# Reviewing minibinder edits against a tRNA methyltransferase

This site asked a binder to cover a small hydrophobic patch while accommodating the acidic side chains, polar loop and exposed backbone beside it. The target was tRNA (guanine-N(1)-)-methyltransferase from Protochlamydia amoebophila.

Target sequence: MIVDILSLFPGYFKGPFDESILKRAQEKGLLTIRLTDIRDFADNRFHRVDDRPYGGGPGMVMMPQPVTMAIQHVKTPEAKVIYLSPQGRTLNAVKCRQLALEKHLILLCGHYEGIDQRVLDEEVDEEISIGDYVLTNGCLAAIVLLDAFSRFIPGVLGHPSAAAEDSFEGGLLDYPHYTRPEVFQGCSVPNVLLSGNHQEIAKWRHEQALKKTQEIRPDLLA

Starting minibinder, 89 residues: MNVEEILEKAEGLLEEGKFEELSDFAYDMIWALYYEARKDKSAASYKAKRILAEVMAANSKAVKTGDYEELYKEMQKLKEVERLLEEMR

Here is the predicted structure of the unmutated complex.
Amino acid sequence: MIVDILSLFPGYFKGPFDESILKRAQEKGLLTIRLTDIRDFADNRFHRVDDRPYGGGPGMVMMPQPVTMAIQHVKTPEAKVIYLSPQGRTLNAVKCRQLALEKHLILLCGHYEGIDQRVLDEEVDEEISIGDYVLTNGCLAAIVLLDAFSRFIPGVLGHPSAAAEDSFEGGLLDYPHYTRPEVFQGCSVPNVLLSGNHQEIAKWRHEQALKKTQEIRPDLLA
Amino acid sequence: MNVEEILEKAEGLLEEGKFEELSDFAYDMIWALYYEARKDKSAASYKAKRILAEVMAANSKAVKTGDYEELYKEMQKLKEVERLLEEMR
Repeated sequence: MIVDILSLFPGYFKGPFDESILKRAQEKGLLTIRLTDIRDFADNRFHRVDDRPYGGGPGMVMMPQPVTMAIQHVKTPEAKVIYLSPQGRTLNAVKCRQLALEKHLILLCGHYEGIDQRVLDEEVDEEISIGDYVLTNGCLAAIVLLDAFSRFIPGVLGHPSAAAEDSFEGGLLDYPHYTRPEVFQGCSVPNVLLSGNHQEIAKWRHEQALKKTQEIRPDLLA
Repeated sequence: MNVEEILEKAEGLLEEGKFEELSDFAYDMIWALYYEARKDKSAASYKAKRILAEVMAANSKAVKTGDYEELYKEMQKLKEVERLLEEMR
């Protein structure tokens, strides 16, 4: 898979891909990450990628011209262009599995108040949110997206079933985990986990996951 | 203005050492050709837009490095863009 990341700050991507499972994936040729600086497509007369919004309002908006040219620089017929935005649909495991099947992804990182809508309408295939909050820019969201979906690329994880066993795959939050010691600060590991009865352990884990989901994320049960 | 005229003017600006004017002219001509290329979604349109983005990247690189001869060399690719635009018609 080829992933092109378009941003104003390519330096955000130093480190996250150099020290993790993603480094190994790149060394195996499972993933190729390329960085493009949108500033390289700005009008040299002004050296600007942003301007004031029409109709007034706070902040600045990314100009359509440098973003359009940056996209066209890396675009292929197989490319899917994704804009990282709090206005997008919230990322989930289903979307991550779908993205892991793509041959070429272009991750567009927004800066300022966003990007001129005409680029989004013409060039962007999907908007994706990583949650109901606003970041200083889209670069961190692109890192989260890439980290989350790359786990579903064949050969990235050591075991093919590891991604299928994660939280959110069964629609529930995870069950609580315990390890040694059996007693810590006067608190014991739940007796069922010490029983060796795998059917009762699975039942208890499901009940705990359901209880936690009902308390914290009842929306996942609707 | 056709690509032959574009390249003749670019060559003149290069020879006269008018590098800022060359870069500004290239930027405006790349966008003029881009507006023609975007008129459909053919394979020729995709190729033309990609070539124009390559020439745009070369324009920015020339400003950073001072190598405007390399920009003019990359601008020769606009001949292929013109041919692709004719295929679209």

All structures and outcomes described here were computed, and none was measured.

At the start, binder helix 2 laid Trp31 and Tyr34 against target Thr68 and Met69, while helix 3 covered target Phe41, Gln72 and His73. Each variant was made from the current lead, the best design up to that point.

## A10V

A10V left predicted binding about the same. Neither alanine nor valine at this helix 1 position made steady contact with the target, and the starting design remained the current lead.

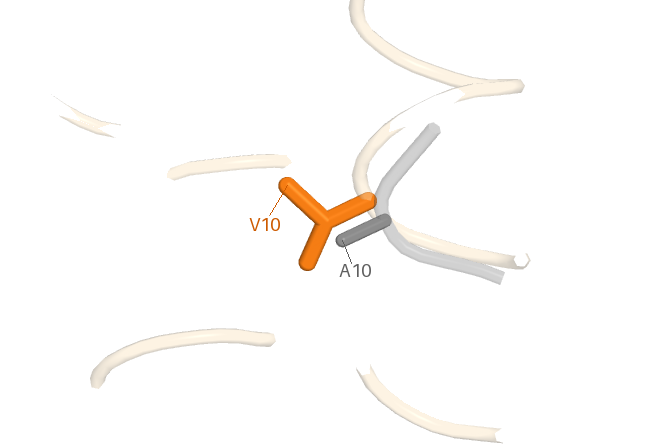
A10V, with no target residue near enough to draw; close-ups show the old side chain in gray, the new in orange and target residues in blue. Only one of the repeated predictions is pictured each time, with dashes for its possible hydrogen bonds; only those that persist from model to model count as bonds in the text.

## V63Q

V63Q scored level with the current lead and was not kept. On helix 3, valine had rested against target Asn44. Glutamine preserved that contact and added a hydrogen bond, which may only have repaid the cost of taking both amides away from water.

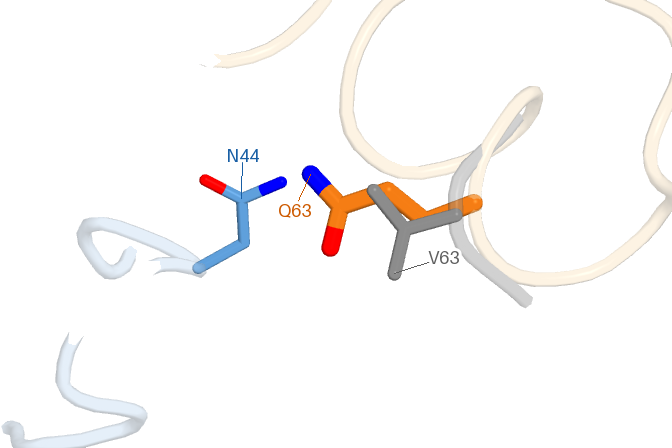
V63Q beside target Asn44.

## S60T

S60T was expected to enhance affinity and became the current lead. This helix 3 residue stayed against target Asp40, but its hydrogen bond moved from the backbone of Asp40 to that of Ala42. Threonine's methyl group may have favored this orientation. Elsewhere, binder Arg38 gained a salt bridge to target Glu122, while binder Asp28 lost one to target Arg45.

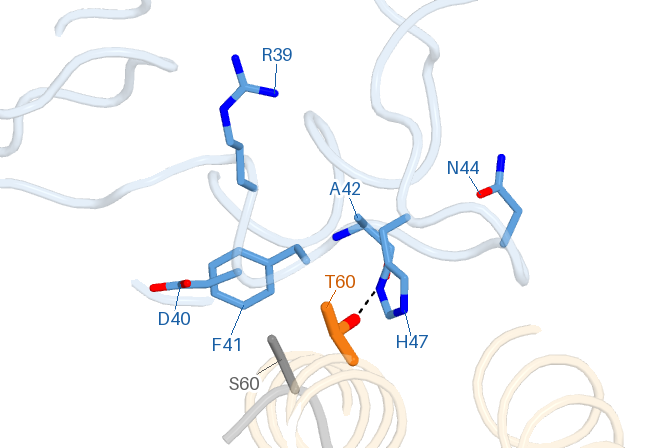
S60T among target Asp40, Phe41, Ala42 and His47.

## Y27H+K49L+A53G

Y27H+K49L+A53G came out far behind in the prediction and was dropped. Binder Tyr27, on helix 2, had only grazed the target. On helix 3, Lys49 had leaned on target Gln72, and Ala53 on target Met69, Gln72 and His73. The variant could not be placed reliably. Glycine may have removed close packing and loosened the helix, but its effect was not isolated.

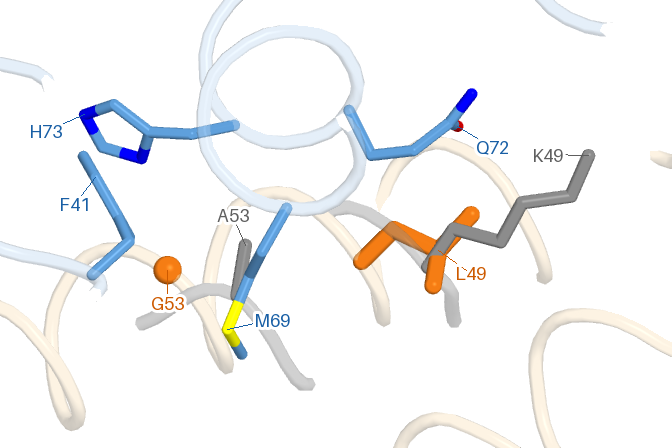
A53G and K49L with target Phe41, Met69, Gln72 and His73.

## D24E+V63Q

D24E+V63Q was predicted to diminish binding and was set aside. On helix 2, Glu24 retained aspartate's salt bridge to target Arg45. Binder Gln63 hydrogen-bonded to target His47 and the Asn44 backbone, where valine had simply touched His47. These contacts did not explain the decline.

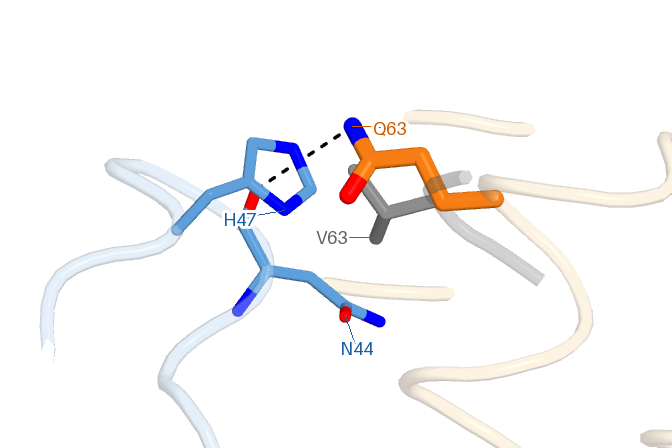
V63Q with target Asn44 and His47.

## M56Y

M56Y made no appreciable difference to predicted affinity, so the current lead stood. Methionine on helix 3 had touched target Met69, and the tyrosine ring reached target Phe41 as well. Wider coverage of the hydrophobic patch was not enough here.

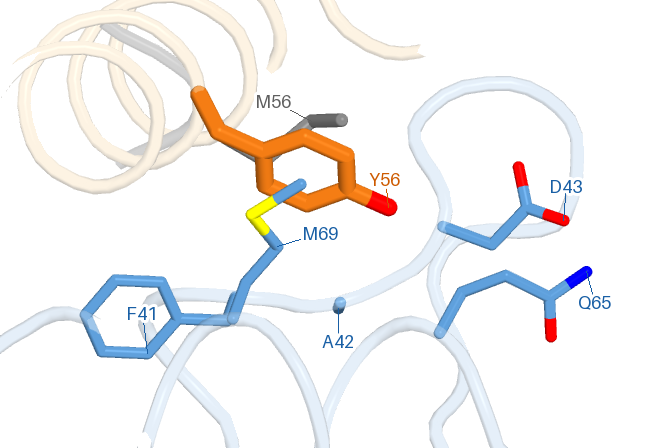
M56Y near target Phe41, Asp43 and Met69.

## R38K+M56Y+V63Q

R38K+M56Y+V63Q scored slightly above the current lead and replaced it. Lys38, on helix 2, preserved the salt bridge to target Glu122. Binder Tyr56 again spanned target Phe41 and Met69, now also hydrogen-bonding to Asp43, while binder Gln63 only brushed the loop. Target Arg45 switched its salt bridge from binder Asp24 to Glu20. M56Y and V63Q had each been neutral alone, so the gain may have come from R38K or from the combination.

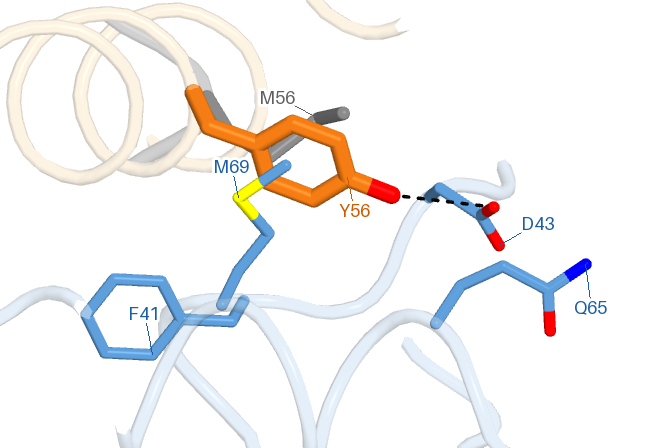
M56Y with target Phe41, Asp43, Gln65 and Met69.

## A53I+K64Y

A53I+K64Y was expected to be a far weaker binder and was discarded. On helix 3, Ala53 had nestled against target Met69, Gln72 and His73, and binder Lys64 against target His47. No dependable bound arrangement emerged for the variant. Branched isoleucine plausibly crowded the target helix, although K64Y could have contributed.

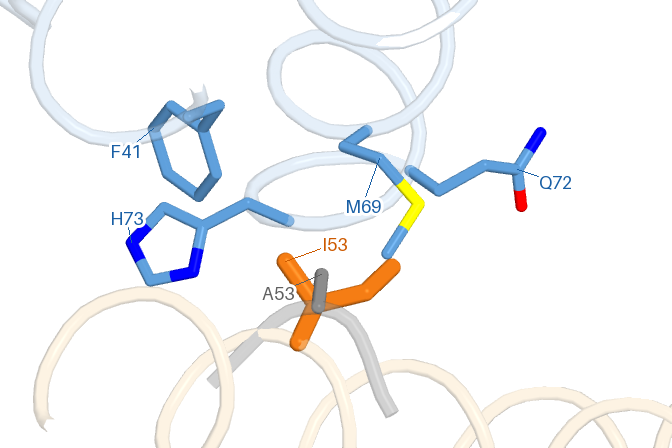
A53I facing target Phe41, Met69, Gln72 and His73.

## K9E+T60S

K9E+T60S came out slightly ahead in the prediction, and both edits were carried forward. Position 9, on helix 1, had no lasting target contact in either form. Binder Thr60 by now hydrogen-bonded to the backbones of target Asp40 and Ala42; serine kept both bonds and added one from its own backbone to target His47. The preference at position 60 may have shifted with its new neighbors, though the charge reversal at position 9 could also have mattered.

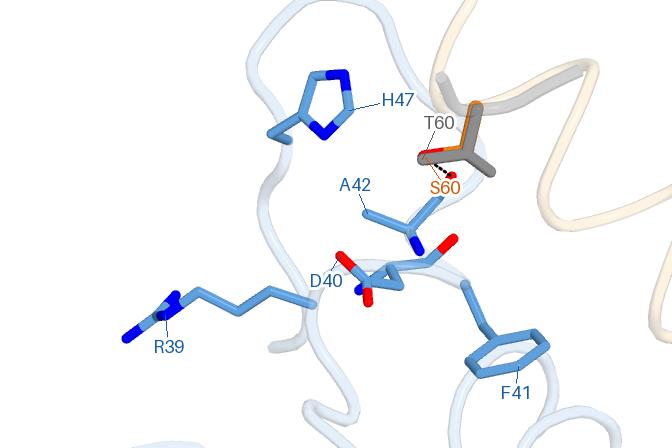
T60S beside target Asp40, Ala42 and His47.

## R50Q+Y56I

R50Q+Y56I was expected to reduce affinity and was not adopted. On helix 3, Gln50 replaced arginine's packing against target His73 with a hydrogen bond to that residue's backbone. Binder Ile56 still touched target Phe41 and Met69 but no longer Asp43, and binder Ser60 lost its bond to target Ala42. An aromatic ring may fit this surface better, but the two edits were not separated.

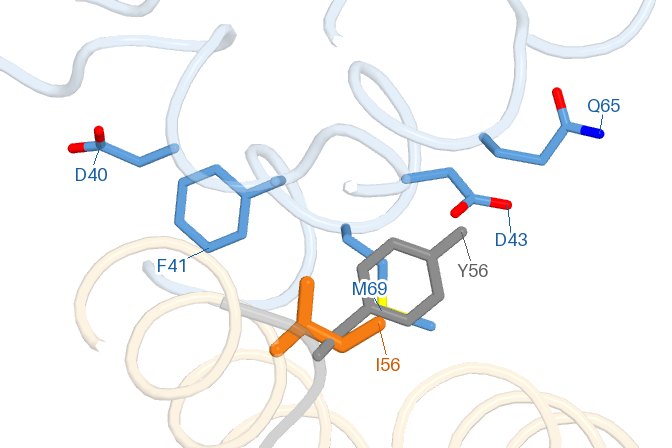
Y56I near target Phe41, Asp43 and Met69.

## Y27R+S60T

Y27R+S60T probably scored below the current lead, which was retained. Binder Tyr27 had hydrogen-bonded to the target Ala42 backbone; arginine instead engaged target Asp43 through a backbone hydrogen bond and a salt bridge. Binder Thr60 also turned to that backbone, giving up serine's bonds to target Asp40, Ala42 and His47. Converging on one residue may have been a poor exchange for a broader hold.

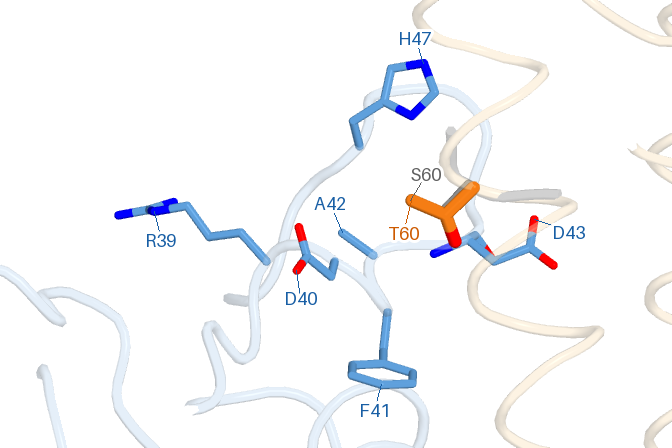
S60T among target Asp40, Ala42, Asp43 and His47.

## Q63L

Q63L left expected affinity essentially unchanged and was not kept. Glutamine had lain against target Asn44, whereas leucine lay against target Asp43 and bonded through its own backbone to target His47. An amide side chain appeared unnecessary here.

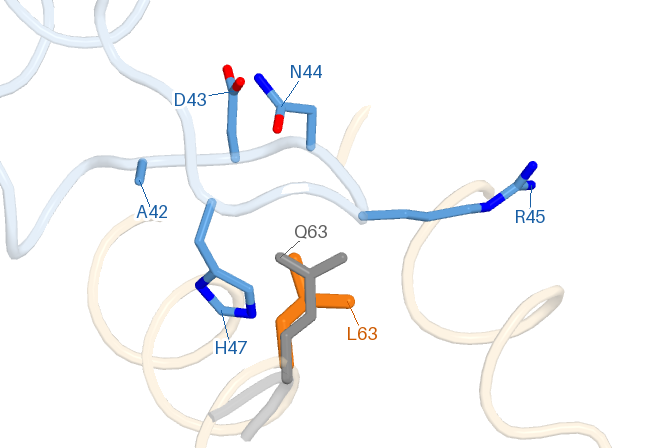
Q63L alongside target Asp43, Asn44 and His47.

## A57N+K64Q

A57N+K64Q was predicted to diminish binding greatly and was rejected. On helix 3, Asn57 kept alanine's contact with target Phe41 and added a hydrogen bond to the Asp40 backbone. Binder Gln64 lost lysine's contact with target His47 and scarcely reached Arg39. The salt bridge from binder Lys38 to target Glu122 also disappeared. A larger polar group against the phenyl ring may have displaced the binder, though either edit could have been responsible.

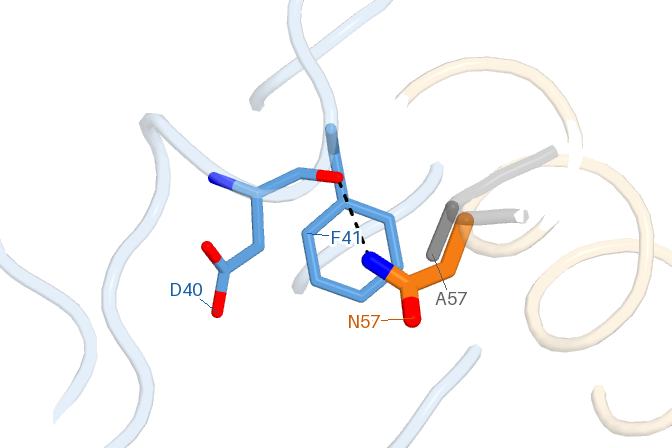
A57N next to target Asp40 and Phe41.

## Q63S

Q63S came out about even in the prediction, leaving the current lead in place. Serine maintained contact with target Asn44 and added hydrogen bonds to its backbone and to target His47. Binder Tyr27 and Tyr56 lost their bonds to the loop, possibly offsetting those gains.

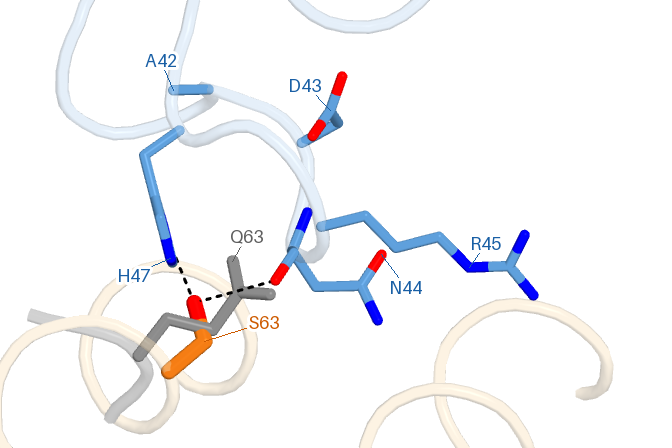
Q63S near target Asn44, Arg45 and His47.

## Y27R+Y35F+A57L

Y27R+Y35F+A57L was expected to be a weaker binder and went no further. Binder Arg27 again traded a hydrogen bond to the target Ala42 backbone for one to that of Asp43. Position 35, on helix 2, had no persistent target contact before or after. Binder Leu57 extended beyond target Phe41 to Asp40, while binder Arg50 lost contact with target His73. Bulk at position 57 may have shifted helix 3, but Y27R was also suspect.

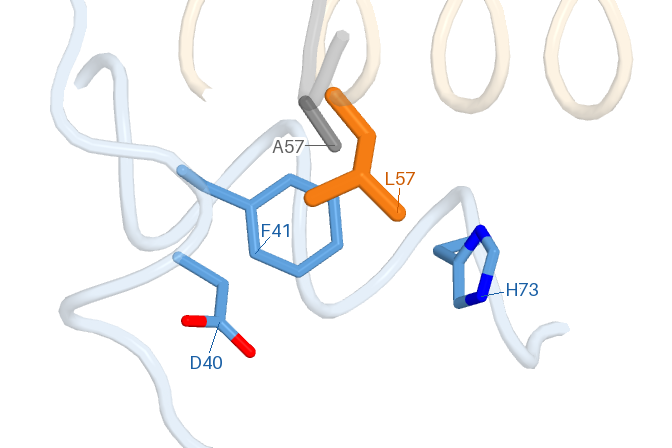
A57L with target Asp40, Phe41 and His73.

## E8K+Y56F

E8K+Y56F scored on a par with the current lead and did not replace it. Position 8, on helix 1, stayed out of steady contact. Binder Phe56 covered target Phe41 and Met69 without tyrosine's hydrogen bond to Asp43, suggesting that the hydroxyl was dispensable.

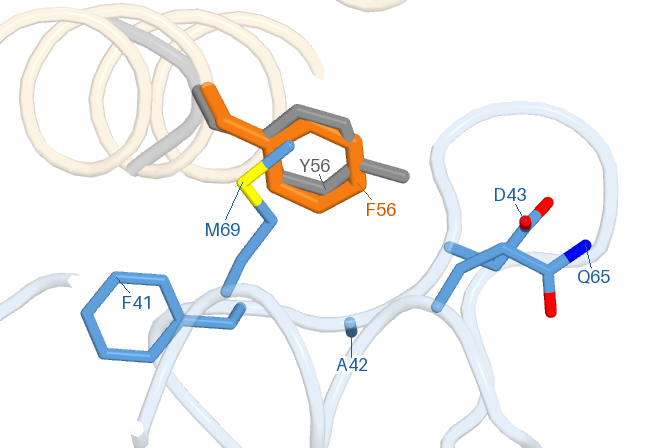
Y56F beside target Phe41, Asp43 and Met69.

## The final design: K9E+R38K+M56Y+V63Q

The best design overall emerged from the K9E+T60S variant, which restored the original Ser60. It scored far above the starting design, and its interface was predicted with confidence.

Final sequence: MNVEEILEEAEGLLEEGKFEELSDFAYDMIWALYYEAKKDKSAASYKAKRILAEVYAANSKAQKTGDYEELYKEMQKLKEVERLLEEMR

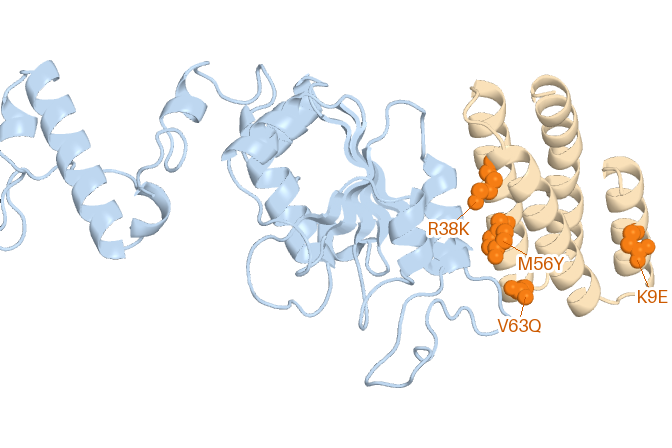
The final complex, with the target in pale blue, the binder in pale orange and side chains that differ from the start as orange spheres.

## What the target wanted from a binder

The predictions favored an aromatic face with small residues at its closest approaches. Binder Trp31 and Tyr34 covered target Thr68 and Met69, and binder Tyr46 lay along target Lys75 to Pro77, although none of these was edited. At binder position 56, tyrosine or phenylalanine served to span target Phe41 and Met69. Alanine appeared preferable at binder positions 53 and 57: every variant replacing either fell behind, always with other edits present.

Around this patch, the favored designs placed a positive side chain at binder position 38, opposite target Glu122, and a small hydroxyl residue at position 60, within reach of the target Ala42 backbone. The choice between serine and threonine seemed to depend on context. Binder position 63 tolerated polar and nonpolar side chains alike.

The predictions also argued, through combined edits only, against replacing binder Tyr27 or Lys64 and against isoleucine at position 56. They gave little support to adding hydrogen bonds to the target loop for their own sake, since such bonds repeatedly appeared without improving predicted binding.